# Nanobody design against ribonuclease P protein

The target was the ribonuclease P protein component from Ilumatobacteraceae.

Target sequence: MIWRIRERDAFARLAREGSRIRTSSLWCTYLPDPGAEPPRLAFAIGRAVGPAVTRNRVRRRLRALLSTGVEPPPGWYLIGARPGVTELTFDQLRVELIALLAKIPSNSRTR

Starting nanobody, numbered sequentially: DVQLVESGGGLVQPGGSLRLSCAASESISSKKGMAWYRQGPGEQRELVAVIFSAGTTYYADSVKGRFTISRDNAKNMVYLLMSNLRPEDTAVYYCNRFLRGPWGQGTQVTVSS

All structures and outcomes here were computed, and none was tested experimentally.

## 1. Positions 98 and 102

Methionine in place of the binder's Phe98, with threonine in place of Pro102, seemed to diminish predicted affinity sharply relative to the template (the best design so far). Phe98, in CDR3, had rested against the target's Val70 and Ile98, while Pro102 had no lasting contact. The mutant could not be placed reliably, and either swap might have been responsible.

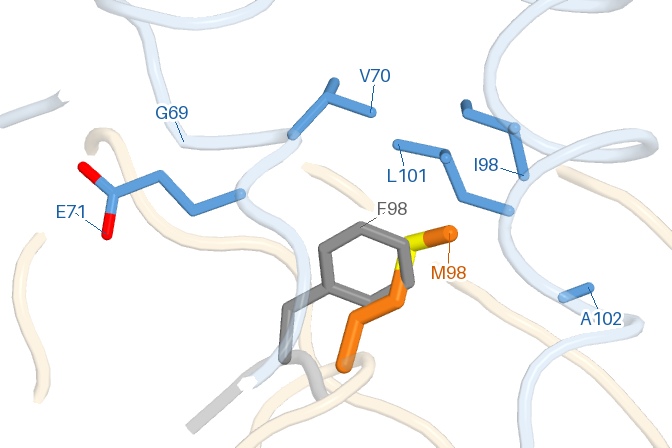
Methionine in place of Phe98 near target Val70 and Ile98, with the old side chain gray, the new one orange and target residues blue. Throughout, dashed lines are the polar contacts of just the one model drawn; the text goes by what most predictions agree on, which may be fewer bonds.

## 2. Position 98

Honestly, the mutant with leucine in place of Phe98 looked like a big step backward in the prediction. This swap alone left the binding mode uncertain. Leucine is also hydrophobic, so the target's Val70 and Ile98 probably needed the ring's broad, flat surface.

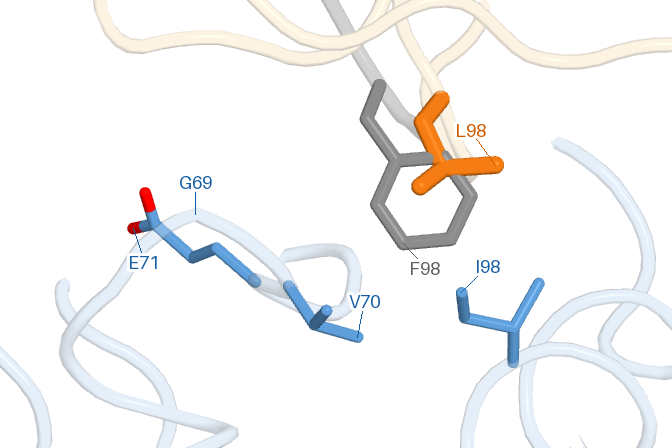
Leucine in place of Phe98, beside target Val70 and Ile98.

## 3. Positions 32 and 99

Once leucine stood in place of Lys32 and serine in place of Leu99, the modelled interaction was strengthened. In CDR1, Lys32 had only grazed target Glu71, whereas leucine lay against it and Gly69. Ser99 gave up target Leu101, kept Pro73, reached Pro72 and hydrogen-bonded to the Glu71 backbone. Either swap could have helped, and both entered the template.

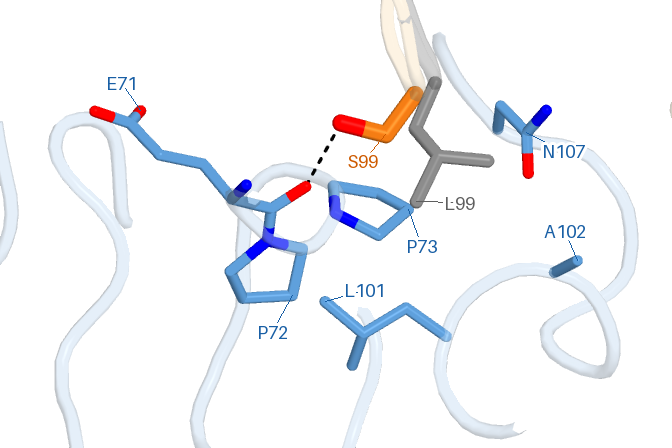
Serine in place of Leu99, near target Glu71, Pro72 and Pro73.

## 4. Positions 32, 56 and 101

The binder with isoleucine in place of both Leu32 and Thr56, and leucine in place of Gly101, was a far weaker predicted hit than the template. No dependable complex emerged. Leu32 had touched target Gly69 and Glu71, and Thr56 had touched Arg94. The binder's Gly101 had no regular partner but may have lent CDR3 useful flexibility.

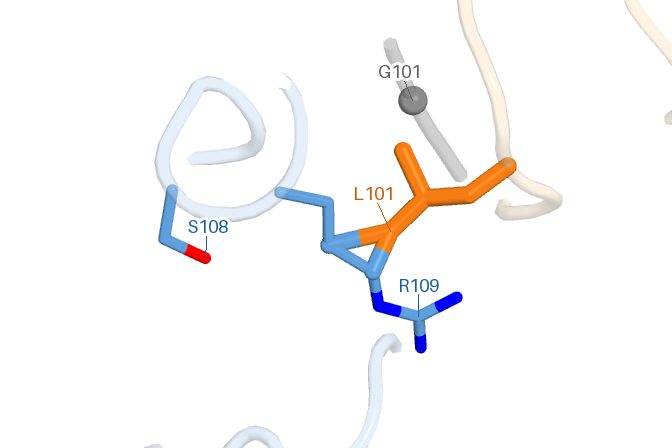
Leucine in place of Gly101, near target Ser108 and Arg109.

## 5. Positions 98 and 99

Bearing alanine in place of both Phe98 and Ser99, the binder was expected to bind much less strongly. Ala98 only brushed target Val70 and Ile98, and Ala99 had no hydroxyl to offer the Glu71 backbone. The binder shifted, presumably for lack of a CDR3 anchor.

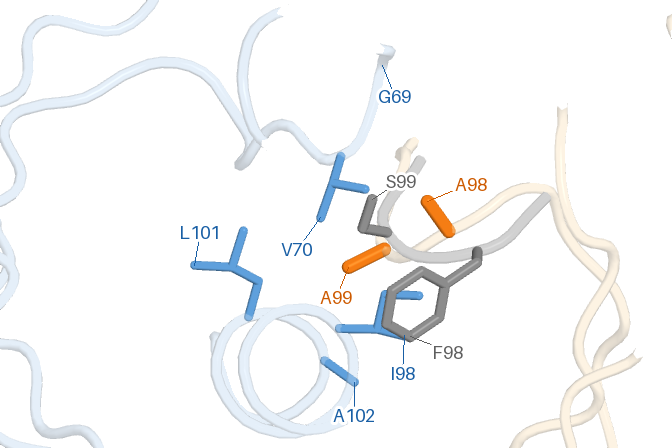
Alanine in place of Phe98 and Ser99 near target Val70, Ile98 and Leu101, with the old binder overlaid on the new pose.

## 6. Position 56

Phenylalanine in place of Thr56 seemed to enhance predicted affinity. Both CDR2 side chains met target Arg94, but a ring can cover more of an arginine and attract its positive charge, a plausible source of the gain. The binder's Arg97 also formed a salt bridge with target Glu37, although Ser99 lost its hydrogen bond. This mutant became the template.

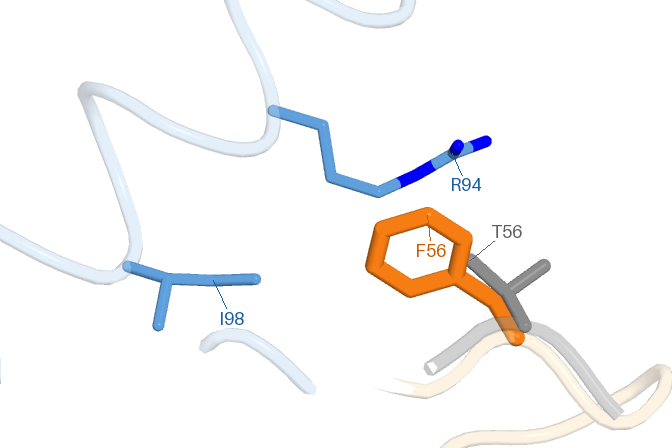
Phenylalanine in place of Thr56, beside target Arg94 and Ile98.

## 7. Position 56

With leucine in place of Phe56, the mutant looked like a major step backward in the model. Leucine still reached target Arg94, suggesting that the ring supplied more than hydrophobic contact. Ser99 recovered its hydrogen bond, but Arg97 lost its salt bridge and Tyr58 traded target Val95 for Ala99.

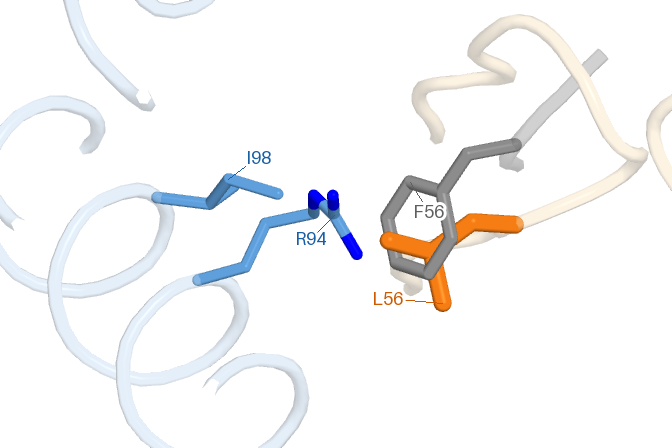
Leucine in place of Phe56, beside target Arg94 and Ile98.

## 8. Positions 52 and 56

With glycine in place of Phe52 and tyrosine in place of Phe56, the predicted interaction was severely undermined. Phe52, in CDR2, had covered target Gly69, Val70 and Ile98; glycine merely skimmed Thr68. The binder moved, and Tyr56 kept target Arg94 while reaching Val70 and hydrogen-bonding to the Thr68 backbone. Losing the Phe52 ring was the likelier cause, though neither swap was tried alone.

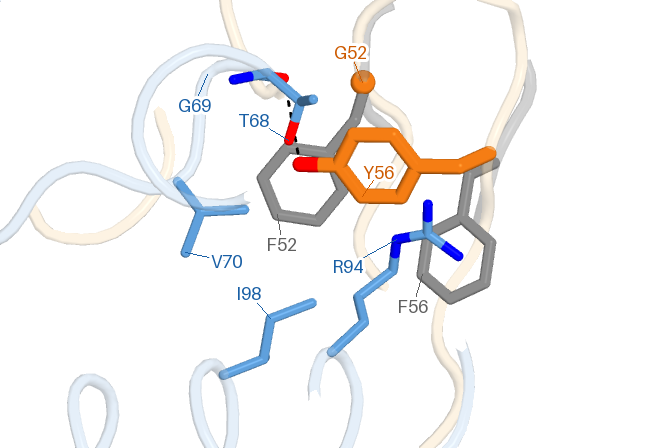
Glycine in place of Phe52 and tyrosine in place of Phe56, near target Thr68, Val70 and Arg94.

## 9. Positions 52, 58 and 97

The binder with tyrosine in place of Phe52, glutamate in place of Tyr58 and lysine in place of Arg97 was a much weaker hit by prediction. Its placement was too uncertain to read contacts from. The swaps added a hydroxyl near target Val70, put charge where Tyr58 had covered Val95 and Ile98, and altered the partner of Glu37. Any of these could have hurt.

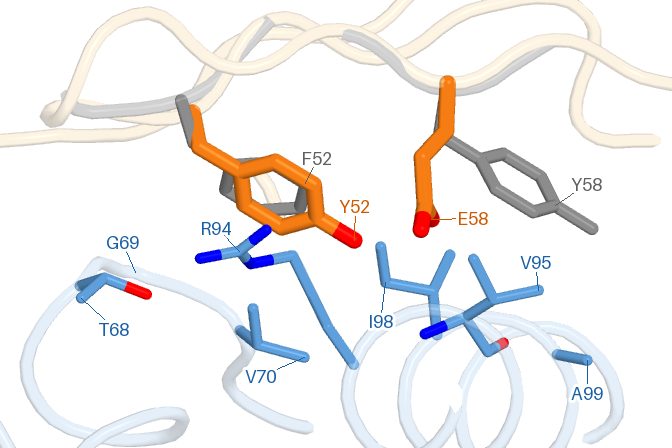
Tyrosine in place of Phe52 and glutamate in place of Tyr58 near target Val70, Val95 and Ile98, overlaid on the template's pose.

## 10. Positions 33, 52 and 58

Carrying aspartate in place of Gly33, tryptophan in place of Phe52 and alanine in place of Tyr58, the binder was computed to bind far less strongly. No trustworthy arrangement appeared. Aspartate and tryptophan may have crowded the target's Gly69 region, while alanine was probably too short to cover Val95 and Ile98.

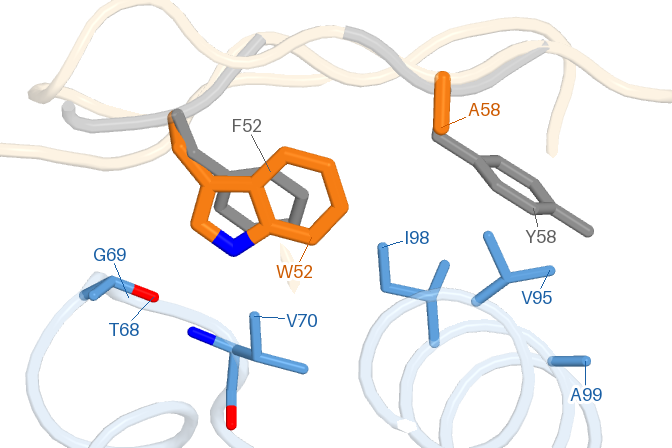
Tryptophan in place of Phe52 and alanine in place of Tyr58 near target Gly69, Val95 and Ile98, overlaid on the template's pose.

## 11. Positions 52 and 100

Valine in place of Phe52, with tyrosine in place of Arg100, seemed to cut modelled affinity steeply. Val52 made only glancing contacts. Arg100, in CDR3, had touched target Pro73 and Ser106 and hydrogen-bonded to the Leu101 and Ile104 backbones; tyrosine hardly reached Ser106. New backbone hydrogen bonds elsewhere apparently could not compensate.

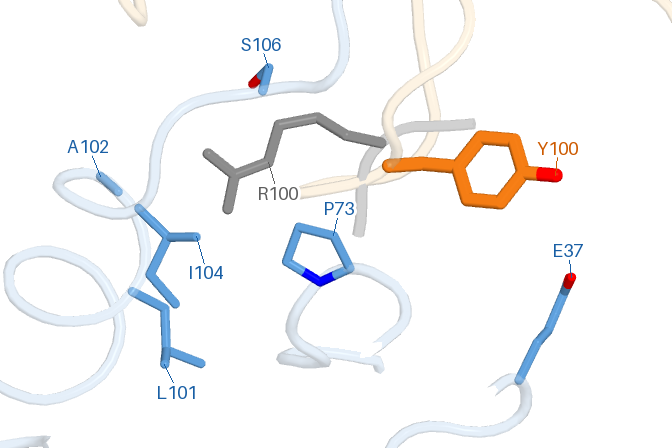
Tyrosine in place of Arg100, near target Pro73, Leu101, Ile104 and Ser106.

## 12. Positions 56, 58 and 98

The mutant with tyrosine in place of Phe56, phenylalanine in place of Tyr58 and isoleucine in place of Phe98 looked like a large predicted setback. It had no credible binding mode. The first two swaps kept their rings, so suspicion fell on the third, which removed the ring lying against target Val70, Ile98 and Leu101.

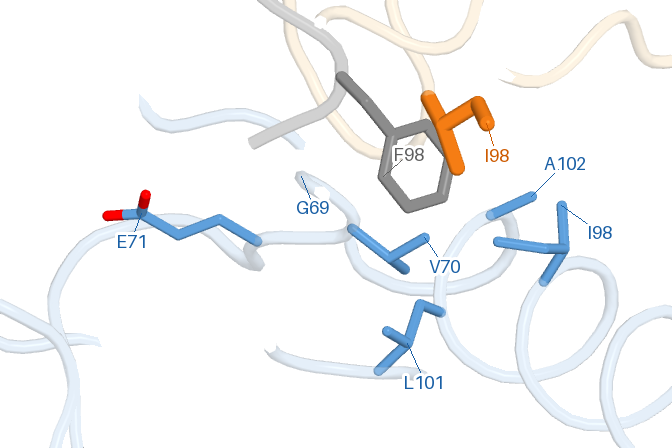
Isoleucine in place of Phe98, near target Val70, Ile98 and Leu101.

## 13. Position 99

Once leucine was back in place of Ser99, the computed interaction was weakened. Serine had touched target Glu71, whereas leucine met Pro73 and Leu101. Arg100 rearranged, and Arg97 lost its salt bridge to target Glu37. The contacts did not clearly explain the decline.

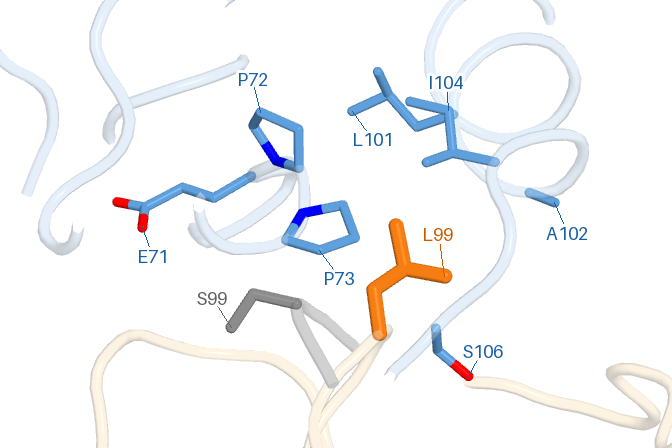
Leucine in place of Ser99, near target Glu71, Pro73 and Leu101.

## 14. Positions 31, 54 and 99

The binder with isoleucine in place of Lys31, aspartate in place of Ala54 and methionine in place of Ser99 was a stronger predicted hit. Ile31 lost lysine's faint contact with target Thr68 and Gly69. In CDR2, Asp54 formed a salt bridge with target Arg94, where alanine had contributed no stable contact.

Met99 left target Glu71 for Pro73 and Leu101, perhaps fitting them more flexibly than leucine had, and Arg97 again lost its salt bridge. No single swap could be credited, and all three joined the template.

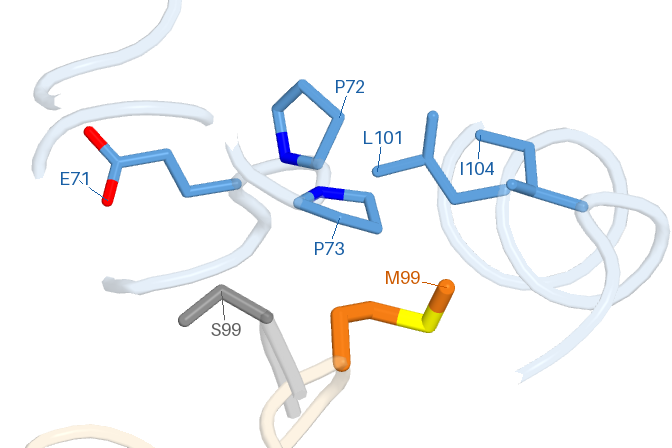
Methionine in place of Ser99, near target Glu71, Pro73 and Leu101.

## 15. Positions 56 and 99

Bearing alanine in place of Phe56 and leucine in place of Met99, the binder was predicted to bind much less strongly. Phe56 had spanned target Asp91, Arg94 and Val95, but alanine retained only Arg94. Leu99 kept target Leu101 and lost Pro73. Both losses may have counted.

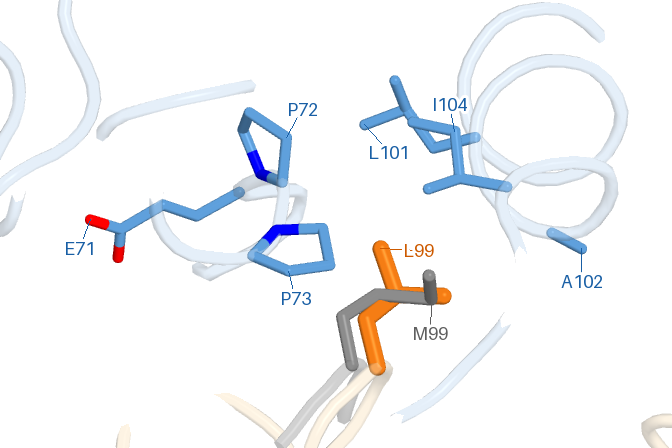
Leucine in place of Met99, near target Pro73 and Leu101.

## 16. Positions 58 and 102

Serine in place of Tyr58, with glutamate in place of Pro102, seemed to leave predicted affinity about intact. Tyr58 had covered target Val95, Ile98 and Ala99, a patch that serine scarcely reached. Glu102 kept proline's contacts with target Arg109 and Arg111, adding a salt bridge to the former and a backbone hydrogen bond to the latter. Gain and loss may have cancelled, and the template was kept.

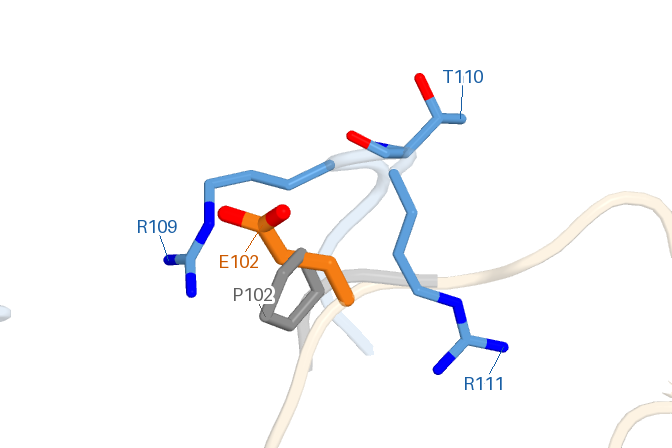
Glutamate in place of Pro102, beside target Arg109, Thr110 and Arg111.

## What the predictions favored

Mutant 14 was the best overall, with a confidently modelled interface and a large predicted gain over the start. It carried Ile31, Leu32, Asp54, Phe56 and Met99.

Final sequence: DVQLVESGGGLVQPGGSLRLSCAASESISSILGMAWYRQGPGEQRELVAVIFSDGFTYYADSVKGRFTISRDNAKNMVYLLMSNLRPEDTAVYYCNRFMRGPWGQGTQVTVSS

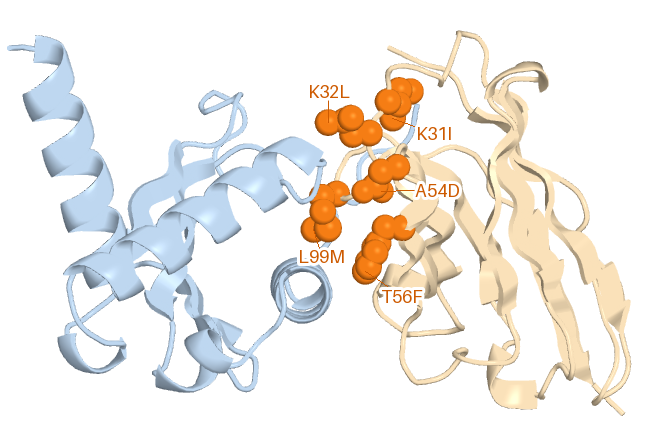
The final complex, with the target pale blue, the binder pale orange and side chains that differ from the start as orange spheres.

The predictions favored aromatic rings on the target's hydrophobic face: Phe98 against Val70, Ile98 and Leu101, Phe52 against Gly69, Val70 and Ile98, and Phe56 against Arg94. Single swaps supported positions 56 and 98; evidence for 52 came only from combinations. Tyr58 extended the cover but appeared replaceable, at least alongside Glu102.

Around this core, the best design placed acidic Asp54 by target Arg94, basic Arg100 by Glu37 and Glu71, and hydrophobic Leu32 by Thr68 and Gly69. Framework Trp103 hydrogen-bonded to the backbone of the target's tail. Position 99 accepted serine or methionine, while leucine fared worse than serine. Above all, the predictions argued against replacing the three phenylalanines, even with other hydrophobic side chains.